Design review of a minibinder against an iron-only hydrogenase system regulator

The target was a bacterial iron-only hydrogenase system regulator, or possibly one domain of it.

Target sequence: MKHSTIMAILIDQRTDAAPEVQKVLTDNGCLISTRLGMHESSSCAEEGMIILDLVGSQAEVAELQEALTEIEGVKVKSMELDFE

Starting binder sequence: GVETKIRTIKYKGKIFEVLLIFEELPEEERKKKIPELDLPYDKGEMDEVFKTDDEWLEFIAYLLRELKPDVKEYTGKGYKVRAPLYYIGDEKKN

The two are predicted to dock like this:
Amino acid sequence: MKHSTIMAILIDQRTDAAPEVQKVLTDNGCLISTRLGMHESSSCAEEGMIILDLVGSQAEVAELQEALTEIEGVKVKSMELDFE
Amino acid sequence: GVETKIRTIKYKGKIFEVLLIFEELPEEERKKKIPELDLPYDKGEMDEVFKTDDEWLEFIAYLLRELKPDVKEYTGKGYKVRAPLYYIGDEKKN
């Protein structure tokens, strides 16, 4: 049975966090099943929120979350979901 | 080229539409390996439908699962994927 976690990453656009976030995601690419960039249709801002569909153990997901949370200007929330 | 598909999404008695837009990437950019999706939406519209962040994230997780096969297929073919999301209304009752 495949384990799945949804992770939401909020990036404060006033910081230079985006390159660091991208590097962490690249380094952990094998955990990422799908990446979603979300923005309001009326906004010219690029992604202010990144949603990841992750595959991996709880330990692997926790390590990724710790790495992202260490970046100044980044907030992370995750949720484990099952669909019938 | 550009390809499009419309997906009707039913979730907890509500109807949404997603307009999948697949744009072929130049050959030099086709080495992306992570399935990736850009999802524009109207925040005011979605705030009327989802009252908490948890409800919104649960829906987004459901939506990603519904769209994943198309996203994987077209990303594997060297396409960029956008999917504007629209709330259509509640399921009709008669």

All structures and changes in binding described here were computed, and none was checked by measurement.

1. Ile34→Ala + Leu39→Asp + Val71→Ile decreased predicted affinity relative to the starting binder, which was the initial baseline. No reliable complex was modelled. Binder Ile34 had rested against target Gly29 and Ile32, and Leu39 against target Leu36, while Val71 only grazed target Thr34. Shrinking one hydrophobic side chain and charging another may have undermined this packing.

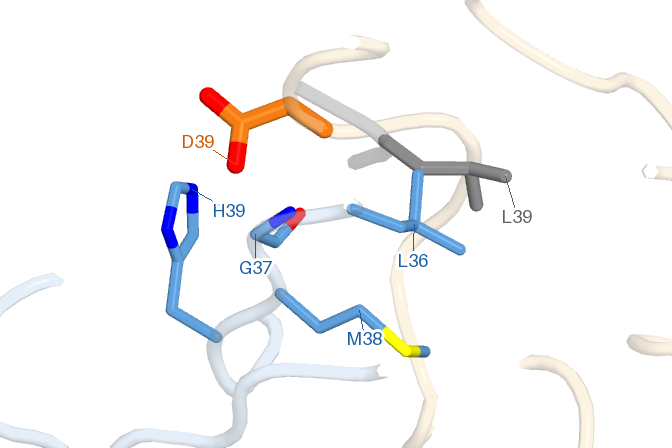
Leu39→Asp near target Leu36, Gly37, Met38 and His39, with the old side chain in gray, the new one in orange and target residues in blue. In every panel, a dashed line is a polar contact in that particular model; only those that persist from model to model count as bonds in the text.

2. Leu37→Glu + Leu57→Tyr + Tyr62→His was a poorer predicted binder, with no dependable placement on the target. The original side chains had met target Leu36, Met79 and Phe83, respectively. A carboxylate beside Leu36 would plausibly be costly, although the replacements could not be judged separately.

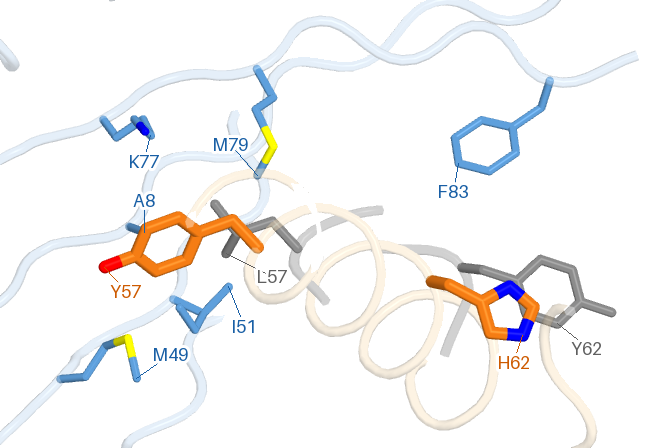
Leu57→Tyr and Tyr62→His with target Ala8, Met49, Ile51, Met79 and Phe83.

3. Arg65→Tyr + Lys72→Tyr left predicted affinity about the same. Binder Tyr65 lay against target Phe83 as arginine had. Tyr72 formed a hydrogen bond to the backbone of target Ser33, where lysine had made no lasting contact, but this brought no evident gain.

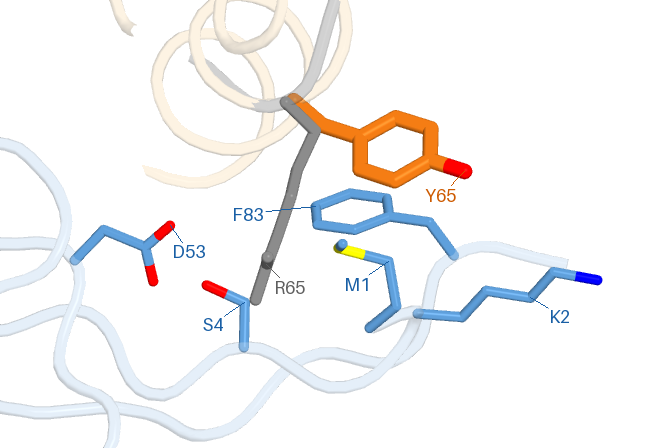
Arg65→Tyr with target Lys2, Ser4, Asp53 and Phe83.

4. Leu39→Ile + Arg65→Lys came out level with the baseline in the prediction. Binder Ile39 kept its contact with target Leu36 and its backbone hydrogen bond to Gly37, and added packing on Met38 and a backbone bond to His39. Lys65 still touched target Phe83. Both replacements conserved side-chain character, which probably explained the tolerance.

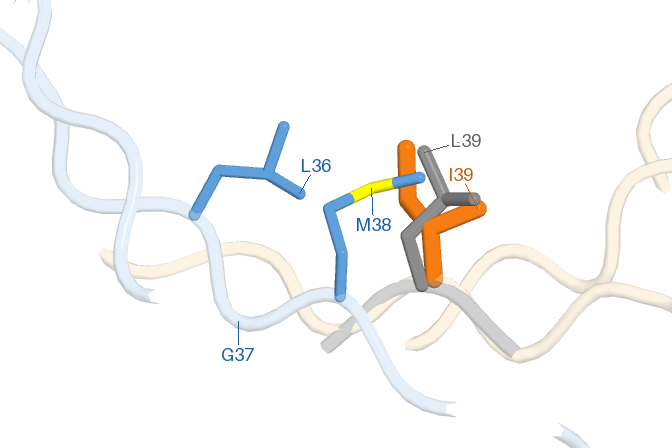
Leu39→Ile with target Leu36, Gly37 and Met38.

5. With Asp38→Glu + Tyr62→Trp, the modelled interaction was essentially unchanged. Binder Asp38 had hydrogen-bonded to target His39, which the longer glutamate only brushed, so that bond appeared dispensable. Trp62 took over the contact with target Phe83. Elsewhere, binder Leu39 gained target Met38 and Leu64 lost target Leu36.

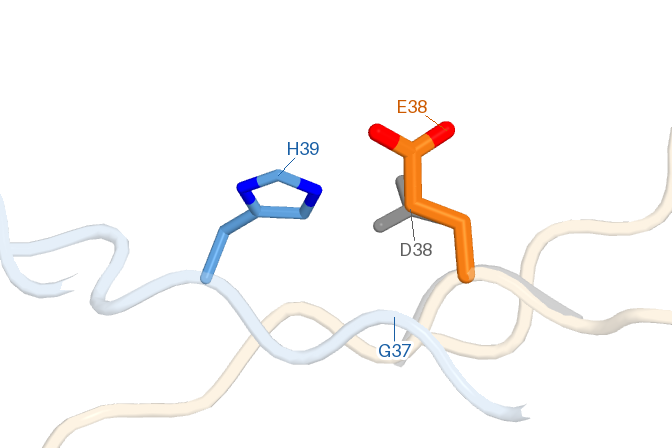
Asp38→Glu with target Gly37 and His39.

6. Glu36→Lys + Arg65→Lys was neither a better nor a poorer predicted binder. Binder residue 36 still leaned on target Arg35, but the charge reversal traded a like-charged neighbor, target Glu47, for another, Arg35 itself. One repulsion may simply have replaced the other. Lys65 again met target Phe83.

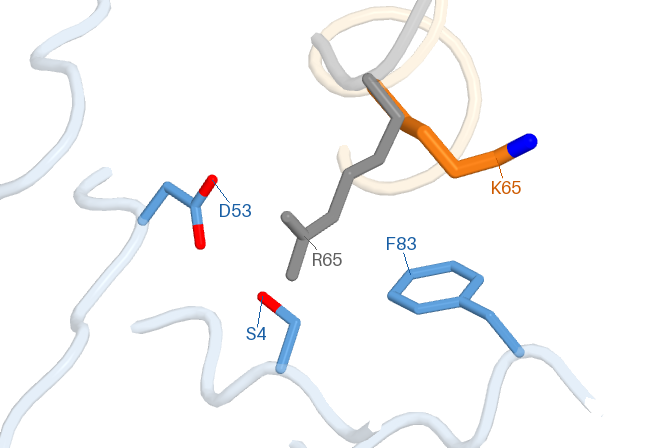
Arg65→Lys with target Ser4, Asp53 and Phe83.

7. Tyr62→Leu + Arg65→Thr made little difference to predicted affinity. Binder Thr65 stayed against target Phe83, but Leu62 scarcely reached it and Ala61 lost it. Binder Leu64 also lost target Leu36, and Lys68 its hydrogen bond to target Ser33. Closer engagement of binder Leu39 with target Met38 and His39 may have compensated.

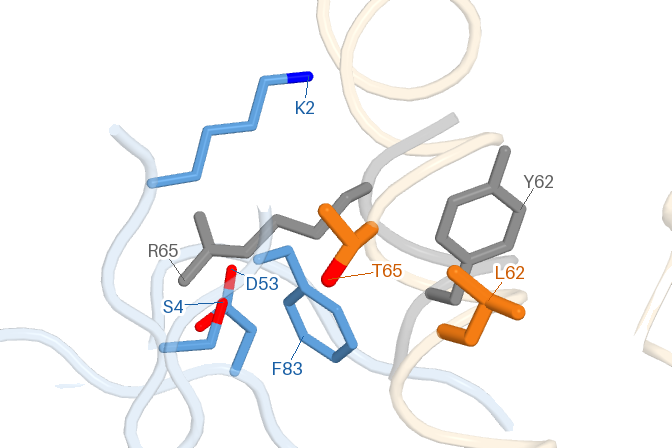
Tyr62→Leu and Arg65→Thr with target Lys2, Ser4, Asp53 and Phe83.

8. Pro35→Arg + Asp54→Asn + Ala61→Lys came out behind in the prediction and gave no trustworthy complex. Binder Pro35 had touched target Ser33 and made a backbone hydrogen bond to Arg35. Asp54 had formed a salt bridge with target Lys77, which neutral asparagine could not reproduce. Ala61 had faced target Ile6 and Phe83, probably poor surroundings for a charge.

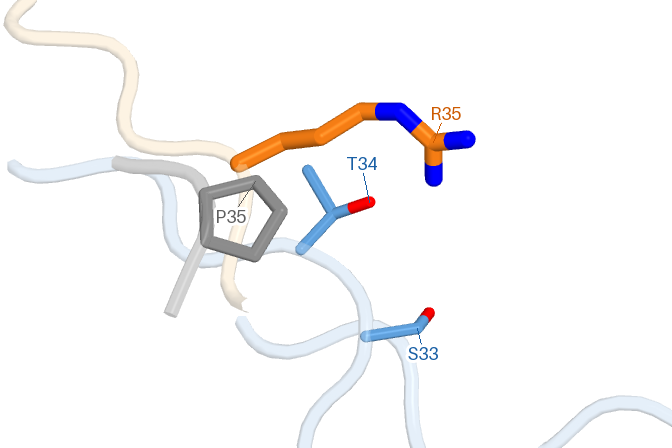
Pro35→Arg with target Ser33 and Thr34.

9. Predicted affinity held steady with Leu37→Ile + Asp54→Glu + Ala61→Tyr. Binder Ile37 preserved packing on target Leu36 and backbone bonds to Arg35 and Gly37, and Glu54 kept the salt bridge to target Lys77. Tyr61 hydrogen-bonded to target Ser4 and spread across Ile6, Leu81 and Phe83, while binder Tyr62 lost Phe83. The site evidently accommodated a ring, without net benefit in this combination.

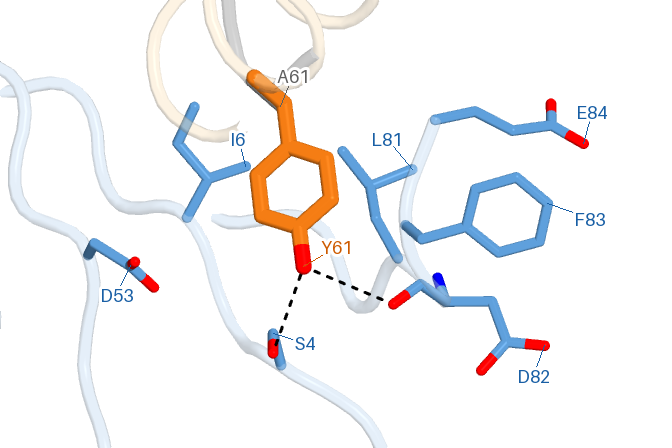
Ala61→Tyr with target Ser4, Ile6, Leu81 and Phe83.

10. Pro35→Val + Asp38→Tyr + Tyr41→His made the modelled interaction much weaker, and the binding position became uncertain. All lay in or beside the binder strand that paired with the target. Tyr41 had covered target Met38 and His39 and made backbone bonds to His39 and Ser41, while Asp38 had bonded to His39. A smaller ring at 41 and the loss of rigid Pro35 may have loosened both ends of the pairing.

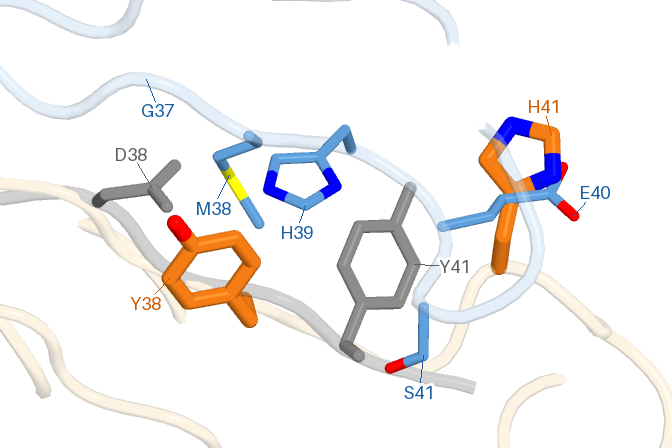
Tyr41→His and Asp38→Tyr, laid onto the earlier design's pose, with target Gly37, Met38, His39, Glu40 and Ser41.

11. Glu36→Val + Leu39→Gln + Ala61→Glu lowered predicted affinity, leaving no credible model of the complex. Binder Glu36 had lain against target Arg35. The other replacements put polar groups where Leu39 had met target Leu36 and Ala61 had met target Ile6 and Phe83. As in variants 1 and 8, shedding water from such groups may have been too costly.

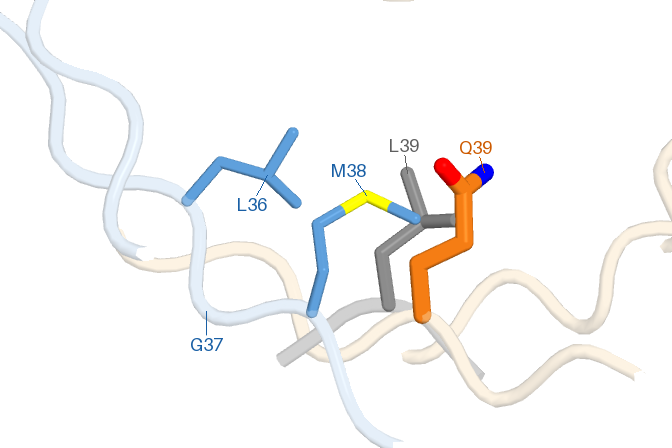
Leu39→Gln with target Leu36, Gly37 and Met38.

12. Pro40→Ala + Ile60→Gln + Tyr62→His roughly matched the baseline in the prediction. Binder Ala40 barely reached target His39, and His62 no longer contacted target Phe83. Gln60 packed against target Met38 and Ile51 as isoleucine had, despite its polarity. The tolerance of Tyr62→His here suggested that Leu37→Glu or Leu57→Tyr had mattered more in variant 2.

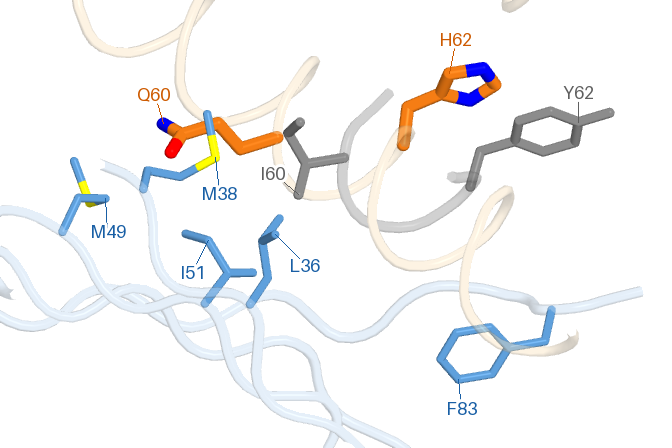
Ile60→Gln and Tyr62→His with target Leu36, Met38, Met49, Ile51 and Phe83.

13. Glu58→Asp + Arg65→Tyr produced no clear shift in predicted affinity. Binder Glu58 had only skimmed target Leu81 and Phe83, and the shorter aspartate made no stable contact. Tyr65 touched target Lys2 as well as Phe83, but binder Ala61 and Tyr62 both lost Phe83, so packing seemed mainly to have been redistributed.

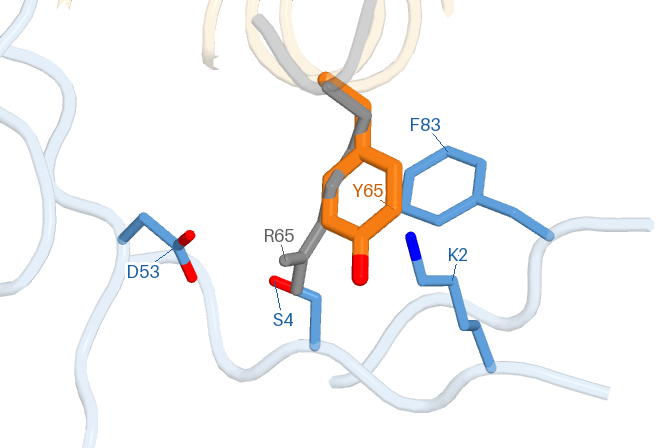
Arg65→Tyr with target Lys2, Ser4, Asp53 and Phe83.

14. The modelled interaction was about as strong with Arg65→Gln + Lys68→Ser. Binder Gln65 retained target Phe83. Ser68 gave up lysine's salt bridge to target Asp53 and hydrogen bond to Ser33, and merely grazed Thr34. Those polar contacts apparently contributed little in this setting, perhaps because water competed for them.

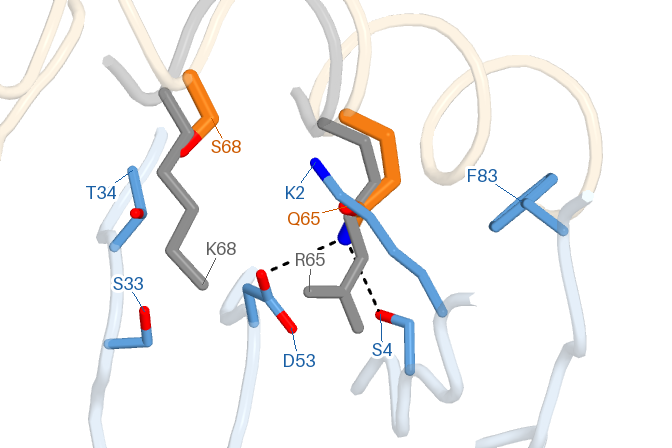
Arg65→Gln and Lys68→Ser with target Ser4, Ser33, Thr34, Asp53 and Phe83.

15. Asp54→Gln + Ala61→Arg + Leu64→Met was a poorer predicted binder. Binder Gln54 touched target Met79 but lacked the salt bridge to Lys77. Arg61 hydrogen-bonded to target Ser4 and lay across Ile6, Leu81 and Phe83, and Met64 reached target Thr34 and Asp53 in addition to Leu36. The lost ion pair or the charge on a hydrophobic patch, both shared with variant 8, may have outweighed the wider contact.

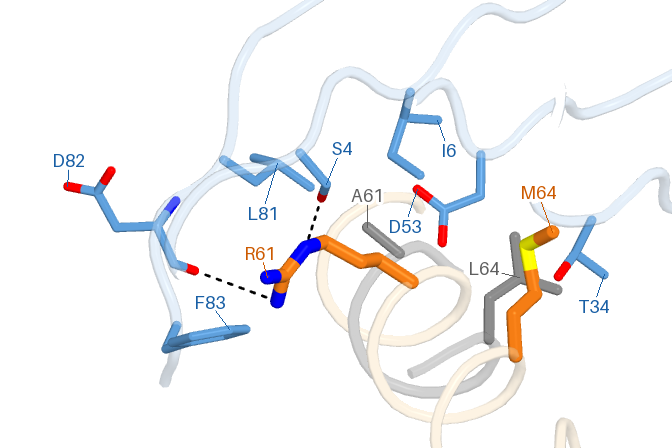
Ala61→Arg and Leu64→Met with target Ser4, Ile6, Thr34, Asp53, Leu81 and Phe83.

16. Pro40→Phe + Asp53→Glu + Leu57→Ile increased predicted affinity and became the baseline. Binder Asp53 had made no persistent contact, whereas the longer Glu53 reached target Leu10 and formed a salt bridge with Lys77. Ile57 packed against target Ala8, Leu10 and Met49, where leucine had met Met79, and Phe40 kept proline's contact with target His39. Added charge pairing and a better hydrophobic fit were both plausible causes, though neither was isolated.

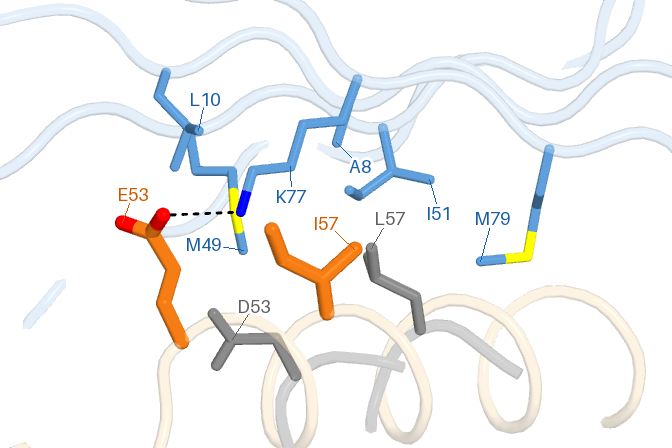
Leu57→Ile and Asp53→Glu with target Ala8, Leu10, Met49, Lys77 and Met79.

17. Leu37→Phe + Leu39→Ala came out ahead of variant 16 in the prediction and was carried forward. Binder Phe37 covered target Thr34 as well as Leu36. Ala39 relinquished target Leu36 but kept Met38, and the backbone hydrogen bonds at both positions survived. Binder Leu64 also gained contact with target Asp53. Moving bulk from 39 to 37 may have improved the fit while keeping both positions nonpolar.

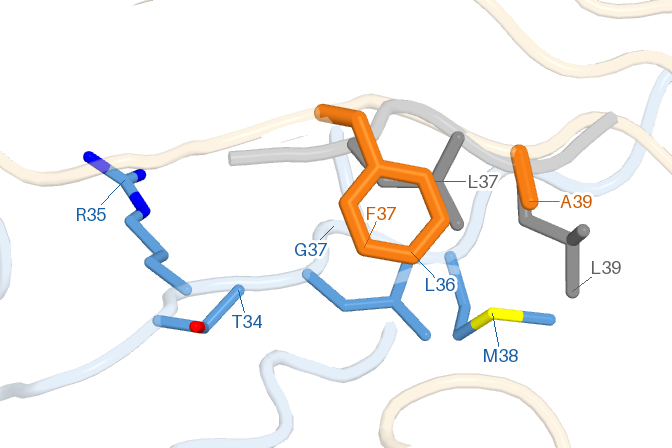
Leu39→Ala and Leu37→Phe with target Thr34, Arg35, Leu36, Gly37 and Met38.

18. Ala61→Gly + Tyr62→Arg + Arg65→Ile made the modelled interaction much stronger and replaced variant 17 as the baseline. In that baseline, binder Arg65 had hydrogen-bonded to target Ser4, paired with Asp53 and touched Phe83. Ile65 instead packed against those residues and Ile6, which Gly61 now barely touched. Tyr62 had lost steady contact, whereas Arg62 lay along target Leu81 and Phe83 and hydrogen-bonded to the Asp82 backbone. Binder Glu58 also gained target Met79. Removing the methyl at 61 may have let the helix settle onto the sheet, but the credit belonged to the combination.

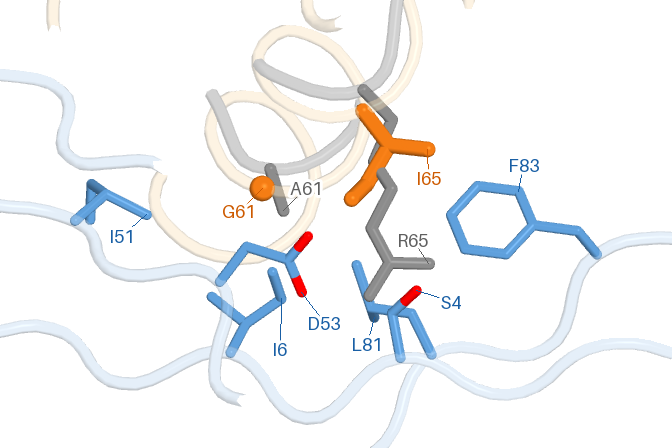
Arg65→Ile and Ala61→Gly with target Ser4, Ile6, Ile51, Asp53, Leu81 and Phe83.

19. Leu64→Phe + Ile65→Leu sharply decreased predicted affinity. Binder Phe64 added target Ile6 and Leu52 to leucine's contacts, while Leu65 left target Ser4 and Asp53 and reached Leu81. Farther away, binder Ile34 lost target Gly29, Phe37 lost Thr34, and Ile57 exchanged Ala8 for Leu10. The ring or the altered branching may have displaced a closely fitted helix, a cost that new contacts did not repay.

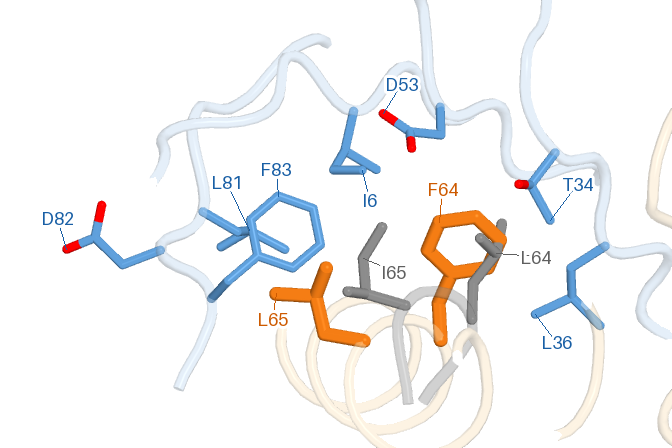
Leu64→Phe and Ile65→Leu with target Ile6, Thr34, Leu36, Asp53, Leu81 and Phe83.

Variant 18, which also carried the replacements from variants 16 and 17, was the best design. It was a much better predicted binder than the starting sequence, and its interface was modelled with confidence.

Final binder sequence: GVETKIRTIKYKGKIFEVLLIFEELPEEERKKKIPEFDAFYDKGEMDEVFKTEDEWIEFIGRLLIELKPDVKEYTGKGYKVRAPLYYIGDEKKN

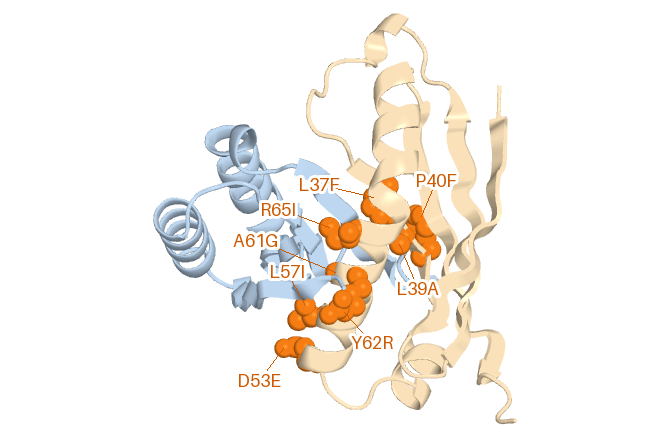
The whole final complex, with the target in pale blue, the binder in pale orange and the side chains that differ from the start as orange spheres.

The predictions favored a binder that paired a strand with the backbone of target Arg35 to Ser41 and laid a helix across the adjoining sheet. Along the strand, they favored nonpolar side chains facing target Thr34, Leu36 and Met38, best represented by binder Phe37 with a small Ala39. Binder Ile34, Pro35 and Tyr41 were retained at the ends, and every variant altering them fell behind.

On the helix, the predictions favored acidic residues at binder 53 and 54 beside target Lys77, and Ile57 against target Ala8 and Met79. Binder Trp56 and Ile60 covered target Met38, and Leu64 sat over target Leu36 and Ile51. Around target Ile6, Leu81 and Phe83, the preferred combination was Gly61, a β-branched Ile65, and Arg62 reaching the Asp82 backbone.

The predictions argued against a charge at binder 37 or 61, a polar group at 39, a neutral amide at 54, tyrosine at 57, and methionine or phenylalanine at 64. Each was tested only alongside other replacements, so these cautions remained inferences. Throughout, a wider contact surface did not by itself ensure higher predicted affinity.